# An antibody against the acidic face of an OB-fold domain

The surface this antibody covers is made of beta strands, a short helix with its following loop, and the target's C-terminal tail. It is rich in aspartate and glutamate, with leucine, valine and phenylalanine among them. The target is a nucleic acid binding OB-fold protein of the tRNA/helicase type, or possibly one domain of it.

Target sequence: MSTERPTPPDGYEQFESEDPDSDVPTVELGPGDVLEGLVLDLTEGEGEYGPWYRLKIKDESRGVVRYFAKDEVKRAAASDSIEVGEQIWVAMDTDEVTLERDDGSTHDYNPTMVAFPGGD

Starting antibody Fv: VH: EVQLVESGGGLVQPKGSLKLSCAASGFTFSDSVMNWVRQAPGKGLEWVARILSKRRNYATYYADSVKDRFTISRDDSQSMLYLQMNNLKTEDTAMYYCVRIATLKYNGRRIKGLAYWGQGTLVTVSA VL: DIQMTQSTSSLSASLGDRVTISCRASQDIEKFLNWYQQKPDGTVKVLIYYANILGSGVPSRFSGSGSGTDYSLTISNLEQEDIATYFCQQDYGQHWTFGGGTKLEIK

A model of the two together, with the target as the first chain:
Amino acid sequence: MSTERPTPPDGYEQFESEDPDSDVPTVELGPGDVLEGLVLDLTEGEGEYGPWYRLKIKDESRGVVRYFAKDEVKRAAASDSIEVGEQIWVAMDTDEVTLERDDGSTHDYNPTMVAFPGGD
Amino acid sequence: EVQLVESGGGLVQPKGSLKLSCAASGFTFSDSVMNWVRQAPGKGLEWVARILSKRRNYATYYADSVKDRFTISRDDSQSMLYLQMNNLKTEDTAMYYCVRIATLKYNGRRIKGLAYWGQGTLVTVSA
Amino acid sequence: DIQMTQSTSSLSASLGDRVTISCRASQDIEKFLNWYQQKPDGTVKVLIYYANILGSGVPSRFSGSGSGTDYSLTISNLEQEDIATYFCQQDYGQHWTFGGGTKLEIK
């Protein structure tokens, strides 16, 4: 009939998993997409192709999401230019940039941009 | 060693103005996020304002209680933090502290706290 | 703004006791909560970062816990030097706020 939630005895510490964000979706931006909201968290690590930076953002339209920083967002994270607790605007440009590789081939991509409010 | 020394406090009448200064040393000031925190006599701590580093174009944030009356600013070449206080009210009476954030990284997460405090300078707003 | 509530404004305990000070946020602050100690002479020291990370040089008898809206600071084996006022503070939003403080006295 009744269910009672057990709690640890006094003097015990309850173990909790390391990643409380495991069920927060990760978004990928497409051309013209905007991610705008409060930066809740910034984490970093080392990957196969160098460092990565992951933001947790309370986006005004999507709710709470995770985003792996690219382009100017990644450069901002790497230079300690992103403050947890502030608003951020992230957008993938609809205009493409063309890169030329060492072998003369080309590669087009849509760069990601970042902006911040000027403060109060 | 980090040192923060406030000055410029004193007695001022309501609707008056006062400018506080904080001289900083012992760290790279231009990389820092700086704050003012105040404490009214017999009361708790109240965060007042912060100013971000040069890389963030000195963006500012203010508590609602002081917004549009106080202006936080800095001079990185002199390692100085300032608080211009205008239209002062009796409830602005407090000890004002210059405070530097410490930034830590724990398991890849960036966290912070108000770790370095000056001795404070007293502002009294009284008719 | 996010309001921080320390429901106990003063607390009295004996040397050697274990003491717990509570702090409640008006919304989920995701463990972005710090604890500060203000000694009677007015000096302020950060004790705990991010709900449970001990600050540099802080004795291990201090510990923090909590998540969501509910947080606590525990002082075990209370010592004379622990006479102080303790403040919680959130840095989750753009506008930071402190709790009202809990003054700890030793009998």

Every structure and binding outcome here comes from computation, and none has been measured. Residues are numbered sequentially along each chain, and antibody residues are marked heavy or light. Each mutant is compared with the reference, the best design so far, which at first is the starting antibody.

## Heavy CDR-H2 and CDR-H3

Problem: Is the target predicted to be bound less tightly after heavy R110V?

Solution: Yes, less tightly. Heavy R110, in CDR-H3, pairs its backbone with target L42 and packs against that residue. Its side chain also forms salt bridges with target E44 and D80 and a hydrogen bond to the backbone of target A77. The mutant cannot be placed reliably on the target, but a short, uncharged valine presumably cannot serve this acidic site. The reference stays.

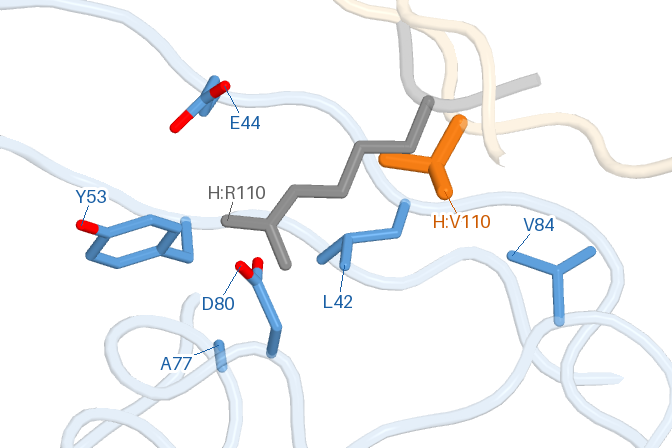
Heavy R110V near target L42, E44, A77 and D80, with the old side chain gray, the new one orange and target residues blue. Here and below, any dashes link polar atoms that lie close in one sampled model; the description keeps to bonds found in a majority of the models.

Problem: How does predicted affinity change with heavy R56K?

Solution: It falls. Heavy R56, in CDR-H2, hydrogen-bonds to the backbone of target S81, lies against target S81 and F116, and forms a salt bridge with target E86. Lysine keeps the charge, yet its binding geometry is uncertain. Arginine's flat guanidinium group, which can pack and donate hydrogen bonds in several directions, may matter as much as its charge.

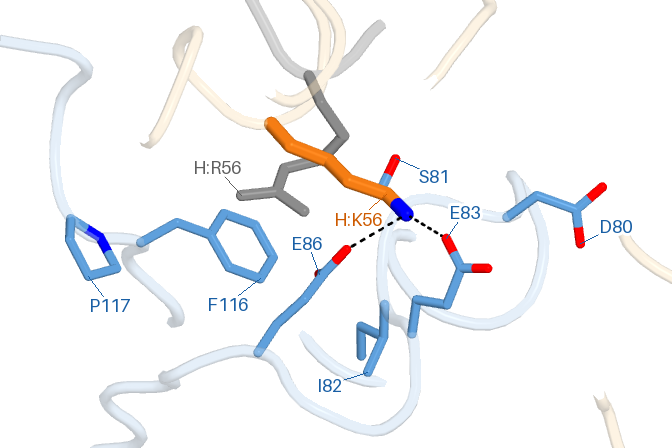
Heavy R56K near target S81, E86 and F116.

Problem: Would the antibody be expected to bind better or worse after heavy G108A?

Solution: Worse, apparently. Heavy G108, in CDR-H3, makes a backbone-to-backbone hydrogen bond with target E44. Alanine could in principle do the same, and the mutant yields no dependable structure to show what changes. Perhaps the loop needs a backbone shape that glycine adopts most easily.

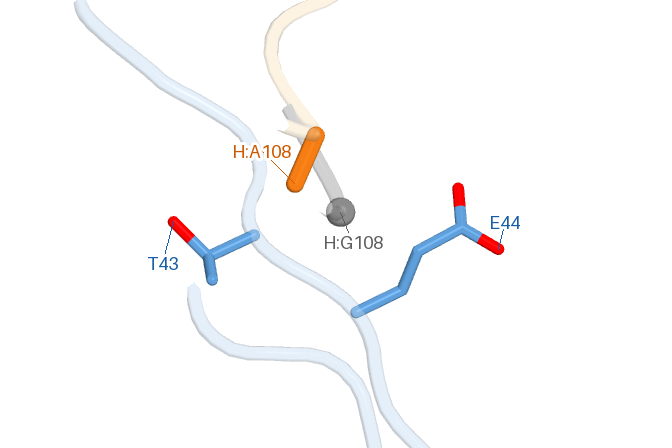
Heavy G108A near target T43 and E44.

Problem: Is predicted binding diminished in the heavy R56L mutant?

Solution: Yes, diminished, and the model cannot settle on a complex. Leucine might suit target F116, but it has nothing to offer target E86 or the backbone of target S81. Hydrophobic packing alone seems a poor substitute for arginine.

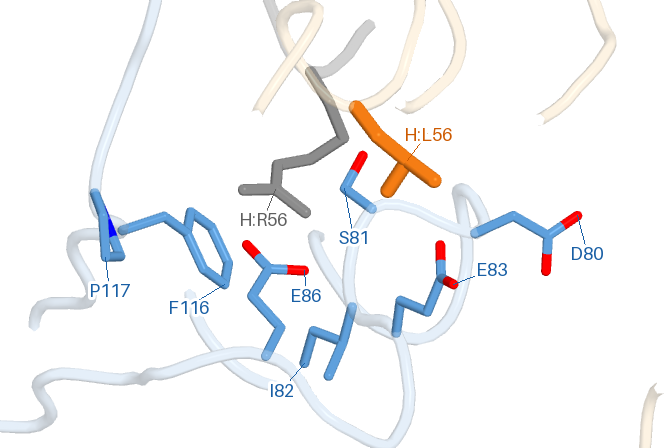
Heavy R56L near target S81, E86 and F116.

Problem: Good or bad for predicted binding: heavy G108P?

Solution: Bad. No trustworthy arrangement emerges, so the fate of the backbone bond to target E44 is unknown. Proline restricts the backbone and lacks an amide hydrogen. Taken with alanine, this suggests that the position relies on glycine's flexibility or small size.

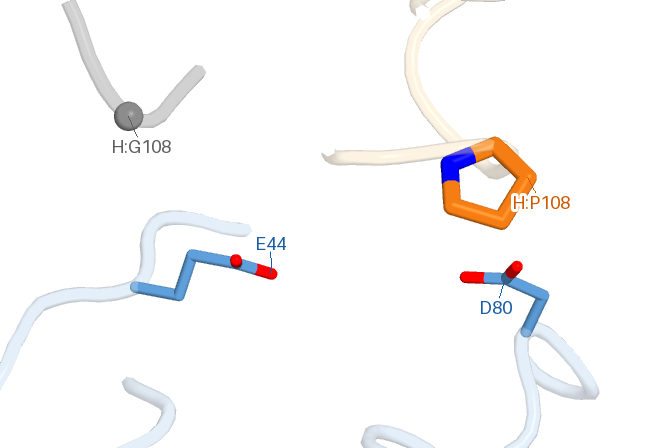
Heavy G108P, laid onto the earlier design's pose, near target E44 and D80.

Problem: Will heavy R109Y loosen the modelled grip on the target?

Solution: Yes, it loosens. Heavy R109, in CDR-H3, rests against target D41 and forms a salt bridge with it. Tyrosine replaces a flexible, charged chain with a rigid ring that may fit poorly here, although the mutant's placement is too uncertain to confirm that.

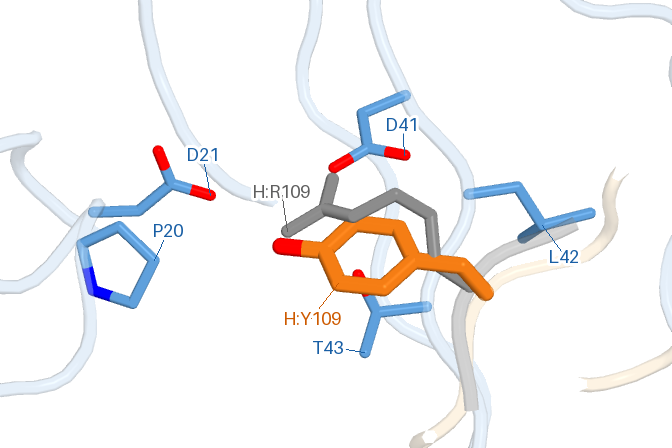
Heavy R109Y near target D41, L42 and T43.

Problem: What happens to predicted affinity with heavy R109F?

Solution: It drops, again without a reliable complex. Phenylalanine has a ring like tyrosine's and no polar group to offer target D41. An aromatic side chain seems ill suited to this spot, with or without a hydroxyl.

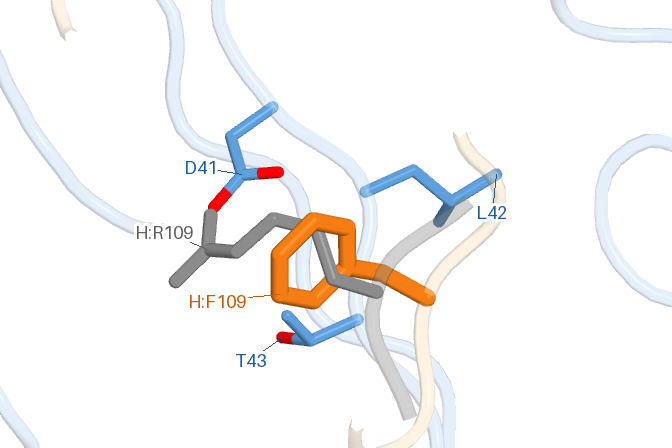
Heavy R109F, laid onto the earlier design's pose, near target D41, L42 and T43.

Problem: Should we expect better or worse binding after heavy R56T?

Solution: Worse. Threonine can form hydrogen bonds, but it is uncharged and probably too short to span target S81, E86 and F116 as arginine does. Its contacts cannot be read with confidence. None of the swaps so far is kept.

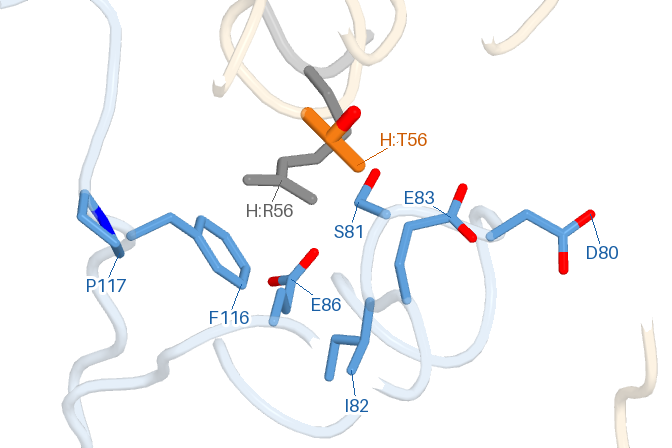
Heavy R56T near target S81, E86 and F116.

## Light CDR-L3 and the target's tail

Problem: Does the light H95R mutant show diminished binding in the prediction?

Solution: No, it is greatly enhanced. Light H95, in CDR-L3, hydrogen-bonds to target D120, the last residue of the tail. Arginine turns this into a salt bridge. It is longer than histidine and reliably positive, which likely suits an acidic chain end.

Contacts shift elsewhere too. Heavy K112 now packs against target E83, while heavy L52 no longer does. Light E30 gains packing on target L40 and a salt bridge with target K58. The benefit may therefore include a reseating of the wider interface. This mutant becomes the reference.

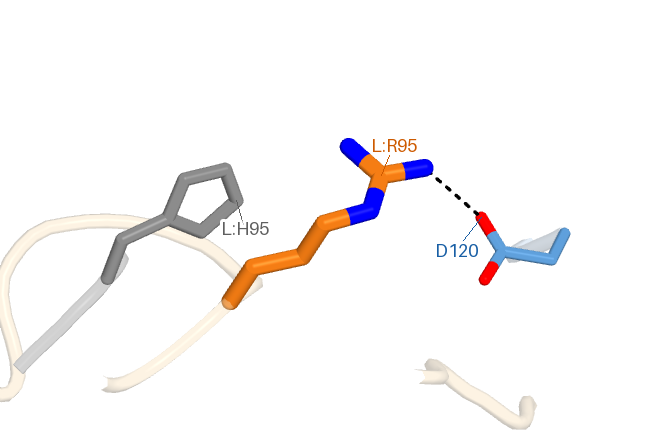
Light H95R beside target D120.

## The heavy chain's three loops

Problem: With light R95 in place, is heavy R109F good or bad for computed binding?

Solution: Bad, by a wide margin. In this reference, heavy R109 hydrogen-bonds to the backbone of target L40 as well as packing and pairing with target D41. Phenylalanine can supply neither polar interaction, and its docking remains uncertain. The ring appears unwelcome in both backgrounds.

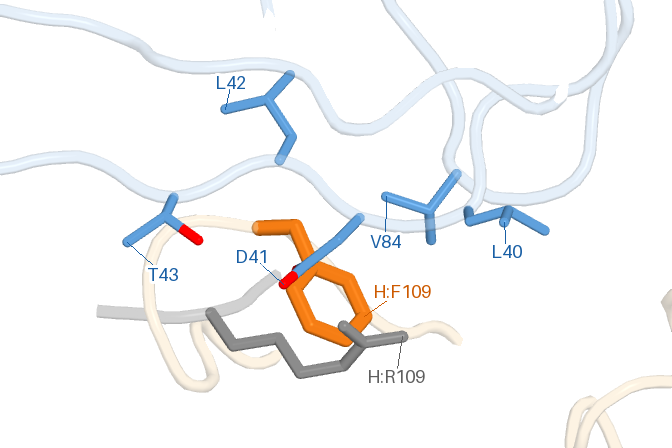
Heavy R109F, laid onto the earlier design's pose, near target L40, D41 and T43.

Problem: Is the target expected to be held less tightly after heavy V33D?

Solution: No, about equally tightly. Heavy V33, in CDR-H1, only grazes target E83. Aspartate puts a negative charge close to that glutamate, which might be expected to repel it. The contacts do not explain the tolerance, though water could screen such a marginal encounter. The reference keeps valine.

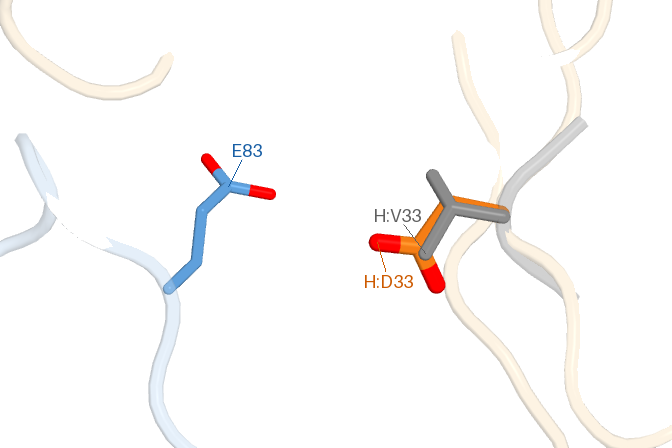
Heavy V33D beside target E83.

Problem: Which way does predicted affinity move with heavy R56A?

Solution: Steeply down, and no credible complex is found. Alanine removes nearly all of the side chain that engages target S81, E86 and F116. With lysine, leucine and threonine also falling short, the position appears to need arginine's combination of reach, charge and shape.

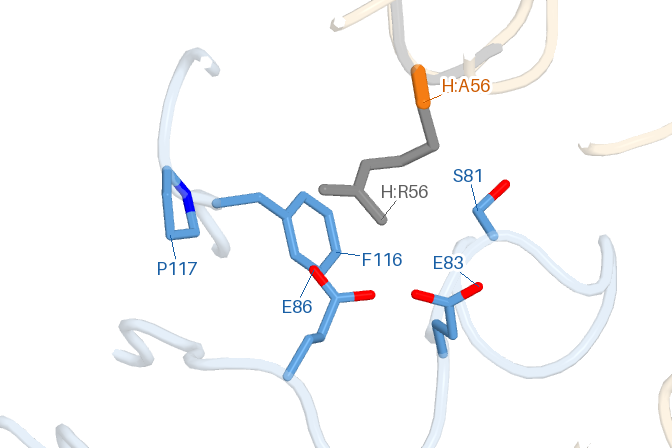
Heavy R56A, laid onto the earlier design's pose, near target S81, E86 and F116.

Problem: Would the modelled antibody bind better or worse after heavy R109S?

Solution: Better. Serine gives up arginine's salt bridge and packing with target D41, along with the bond to the backbone of target L40. Instead it hydrogen-bonds to target D41 and T43. Positive charge is thus dispensable here. A small polar group seems to fit close against this strand, where aromatic rings may be too bulky. The new reference carries light H95R + heavy R109S.

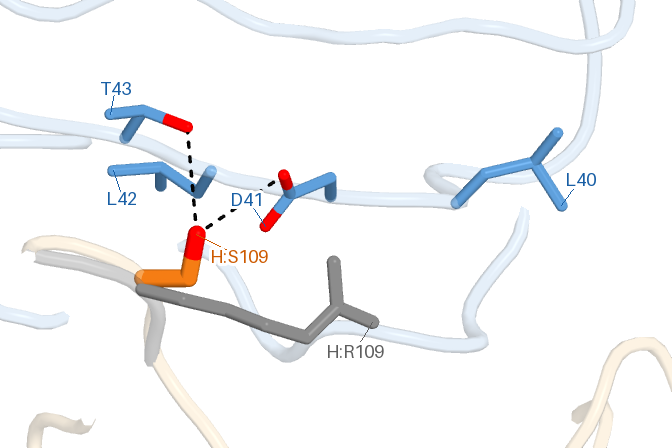
Heavy R109S near target L40, D41 and T43.

## The light-chain loops and heavy CDR-H3

Problem: Is computed binding diminished in the light E30Y mutant?

Solution: No, it is essentially undiminished. Light E30, in CDR-L1, packs against target L40 and forms a salt bridge with target K58. Tyrosine loses the charge pairing but lies against both residues, so added packing may offset the loss. Glutamate stays in the reference.

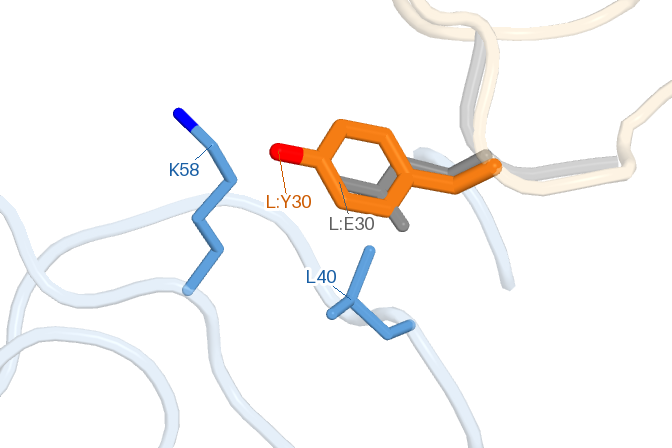
Light E30Y beside target L40 and K58.

Problem: Good or bad for predicted binding: light Q94N?

Solution: Neither. Light Q94, in CDR-L3, merely brushes target E86, Q87 and P117. The shorter asparagine brushes only target E86. Those faint contacts probably contribute little, and the reference is unchanged.

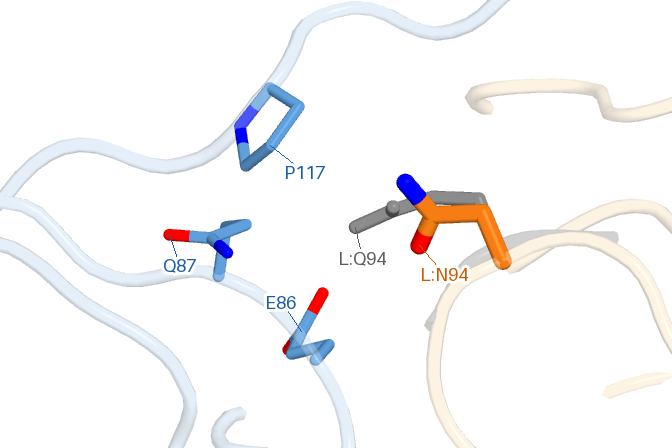
Light Q94N near target E86, Q87 and P117.

Problem: Does the model have the target bound less tightly after heavy R110I?

Solution: Yes, far less tightly. Isoleucine keeps the backbone pairing and packing with target L42, and adds packing on target V84. It loses the salt bridges with target E44 and D80 and the hydrogen bond to the backbone of target A77. As the valine mutant also suggests, hydrophobic contact seems unable to replace arginine's polar network. The swap is discarded.

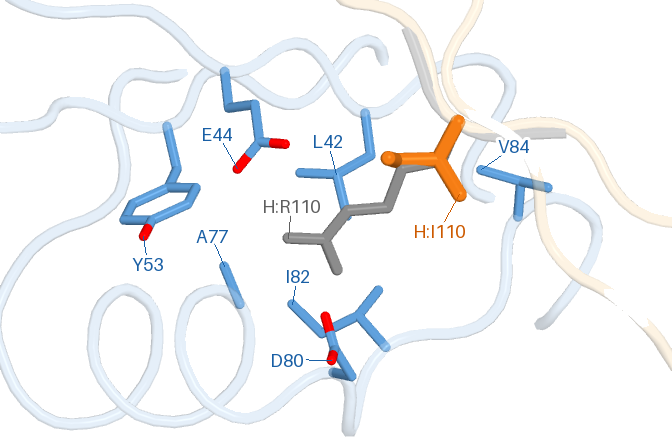
Heavy R110I near target L42, E44, A77, D80 and V84.

Problem: What change in predicted affinity follows light Q94P?

Solution: A fall. Glutamine's glancing contacts give way to no lasting contact at all, and across the interface heavy R55 loses its hydrogen bond to target S81. Since asparagine is tolerated, the likelier cause is proline's constraint on the backbone, right beside light R95. The reference retains glutamine.

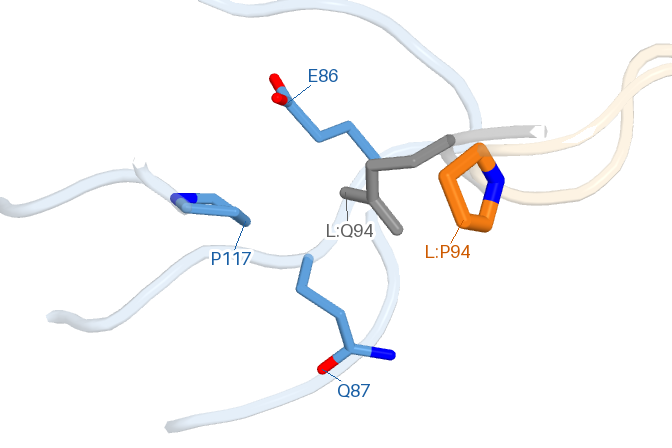
Light Q94P near target E86, Q87 and P117.

## The whole interface

The best design carries light H95R + heavy R109S. It is predicted to bind far better than the starting antibody, and its interface is modelled with confidence.

Final sequence: VH: EVQLVESGGGLVQPKGSLKLSCAASGFTFSDSVMNWVRQAPGKGLEWVARILSKRRNYATYYADSVKDRFTISRDDSQSMLYLQMNNLKTEDTAMYYCVRIATLKYNGSRIKGLAYWGQGTLVTVSA VL: DIQMTQSTSSLSASLGDRVTISCRASQDIEKFLNWYQQKPDGTVKVLIYYANILGSGVPSRFSGSGSGTDYSLTISNLEQEDIATYFCQQDYGQRWTFGGGTKLEIK

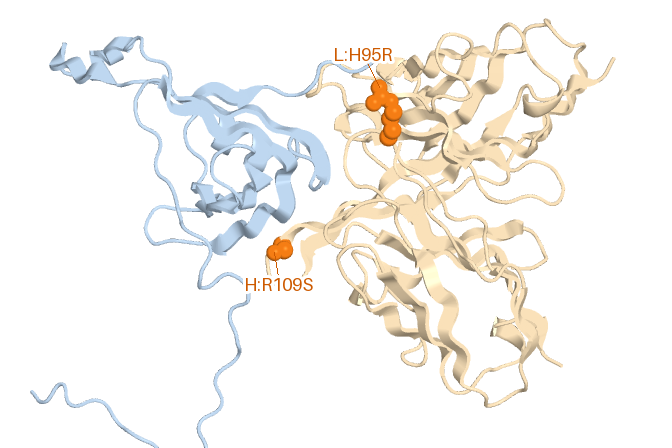
The final complex, with the target pale blue, the antibody pale orange and the side chains that differ from the start as orange spheres.

What does this target want from a binder? The predictions favor arginine at heavy 110, between target E44 and D80; at heavy 56, against target S81, E86 and F116; and at light 95, facing target D120. Along the target strand from D41 to E44, they favor glycine at heavy 108 and a small hydrogen-bonding serine at heavy 109. Even on an acidic surface, a positive side chain is not always the best choice.

Other modelled contacts, untested by swaps, support these positions. Heavy R50 and K105 pair with target E83 and E44 respectively, heavy framework residues 60 to 62 hold the target's tail, and light F32 covers target L40 and V84.

There is some latitude at heavy 33, light 30 and light 94, where aspartate, tyrosine and asparagine respectively leave predicted binding about the same. The predictions argue against replacing heavy R56, even with lysine, and against hydrophobic substitutes for heavy R110. They also disfavor aromatic rings at heavy 109, alanine or proline at heavy 108, and proline at light 94.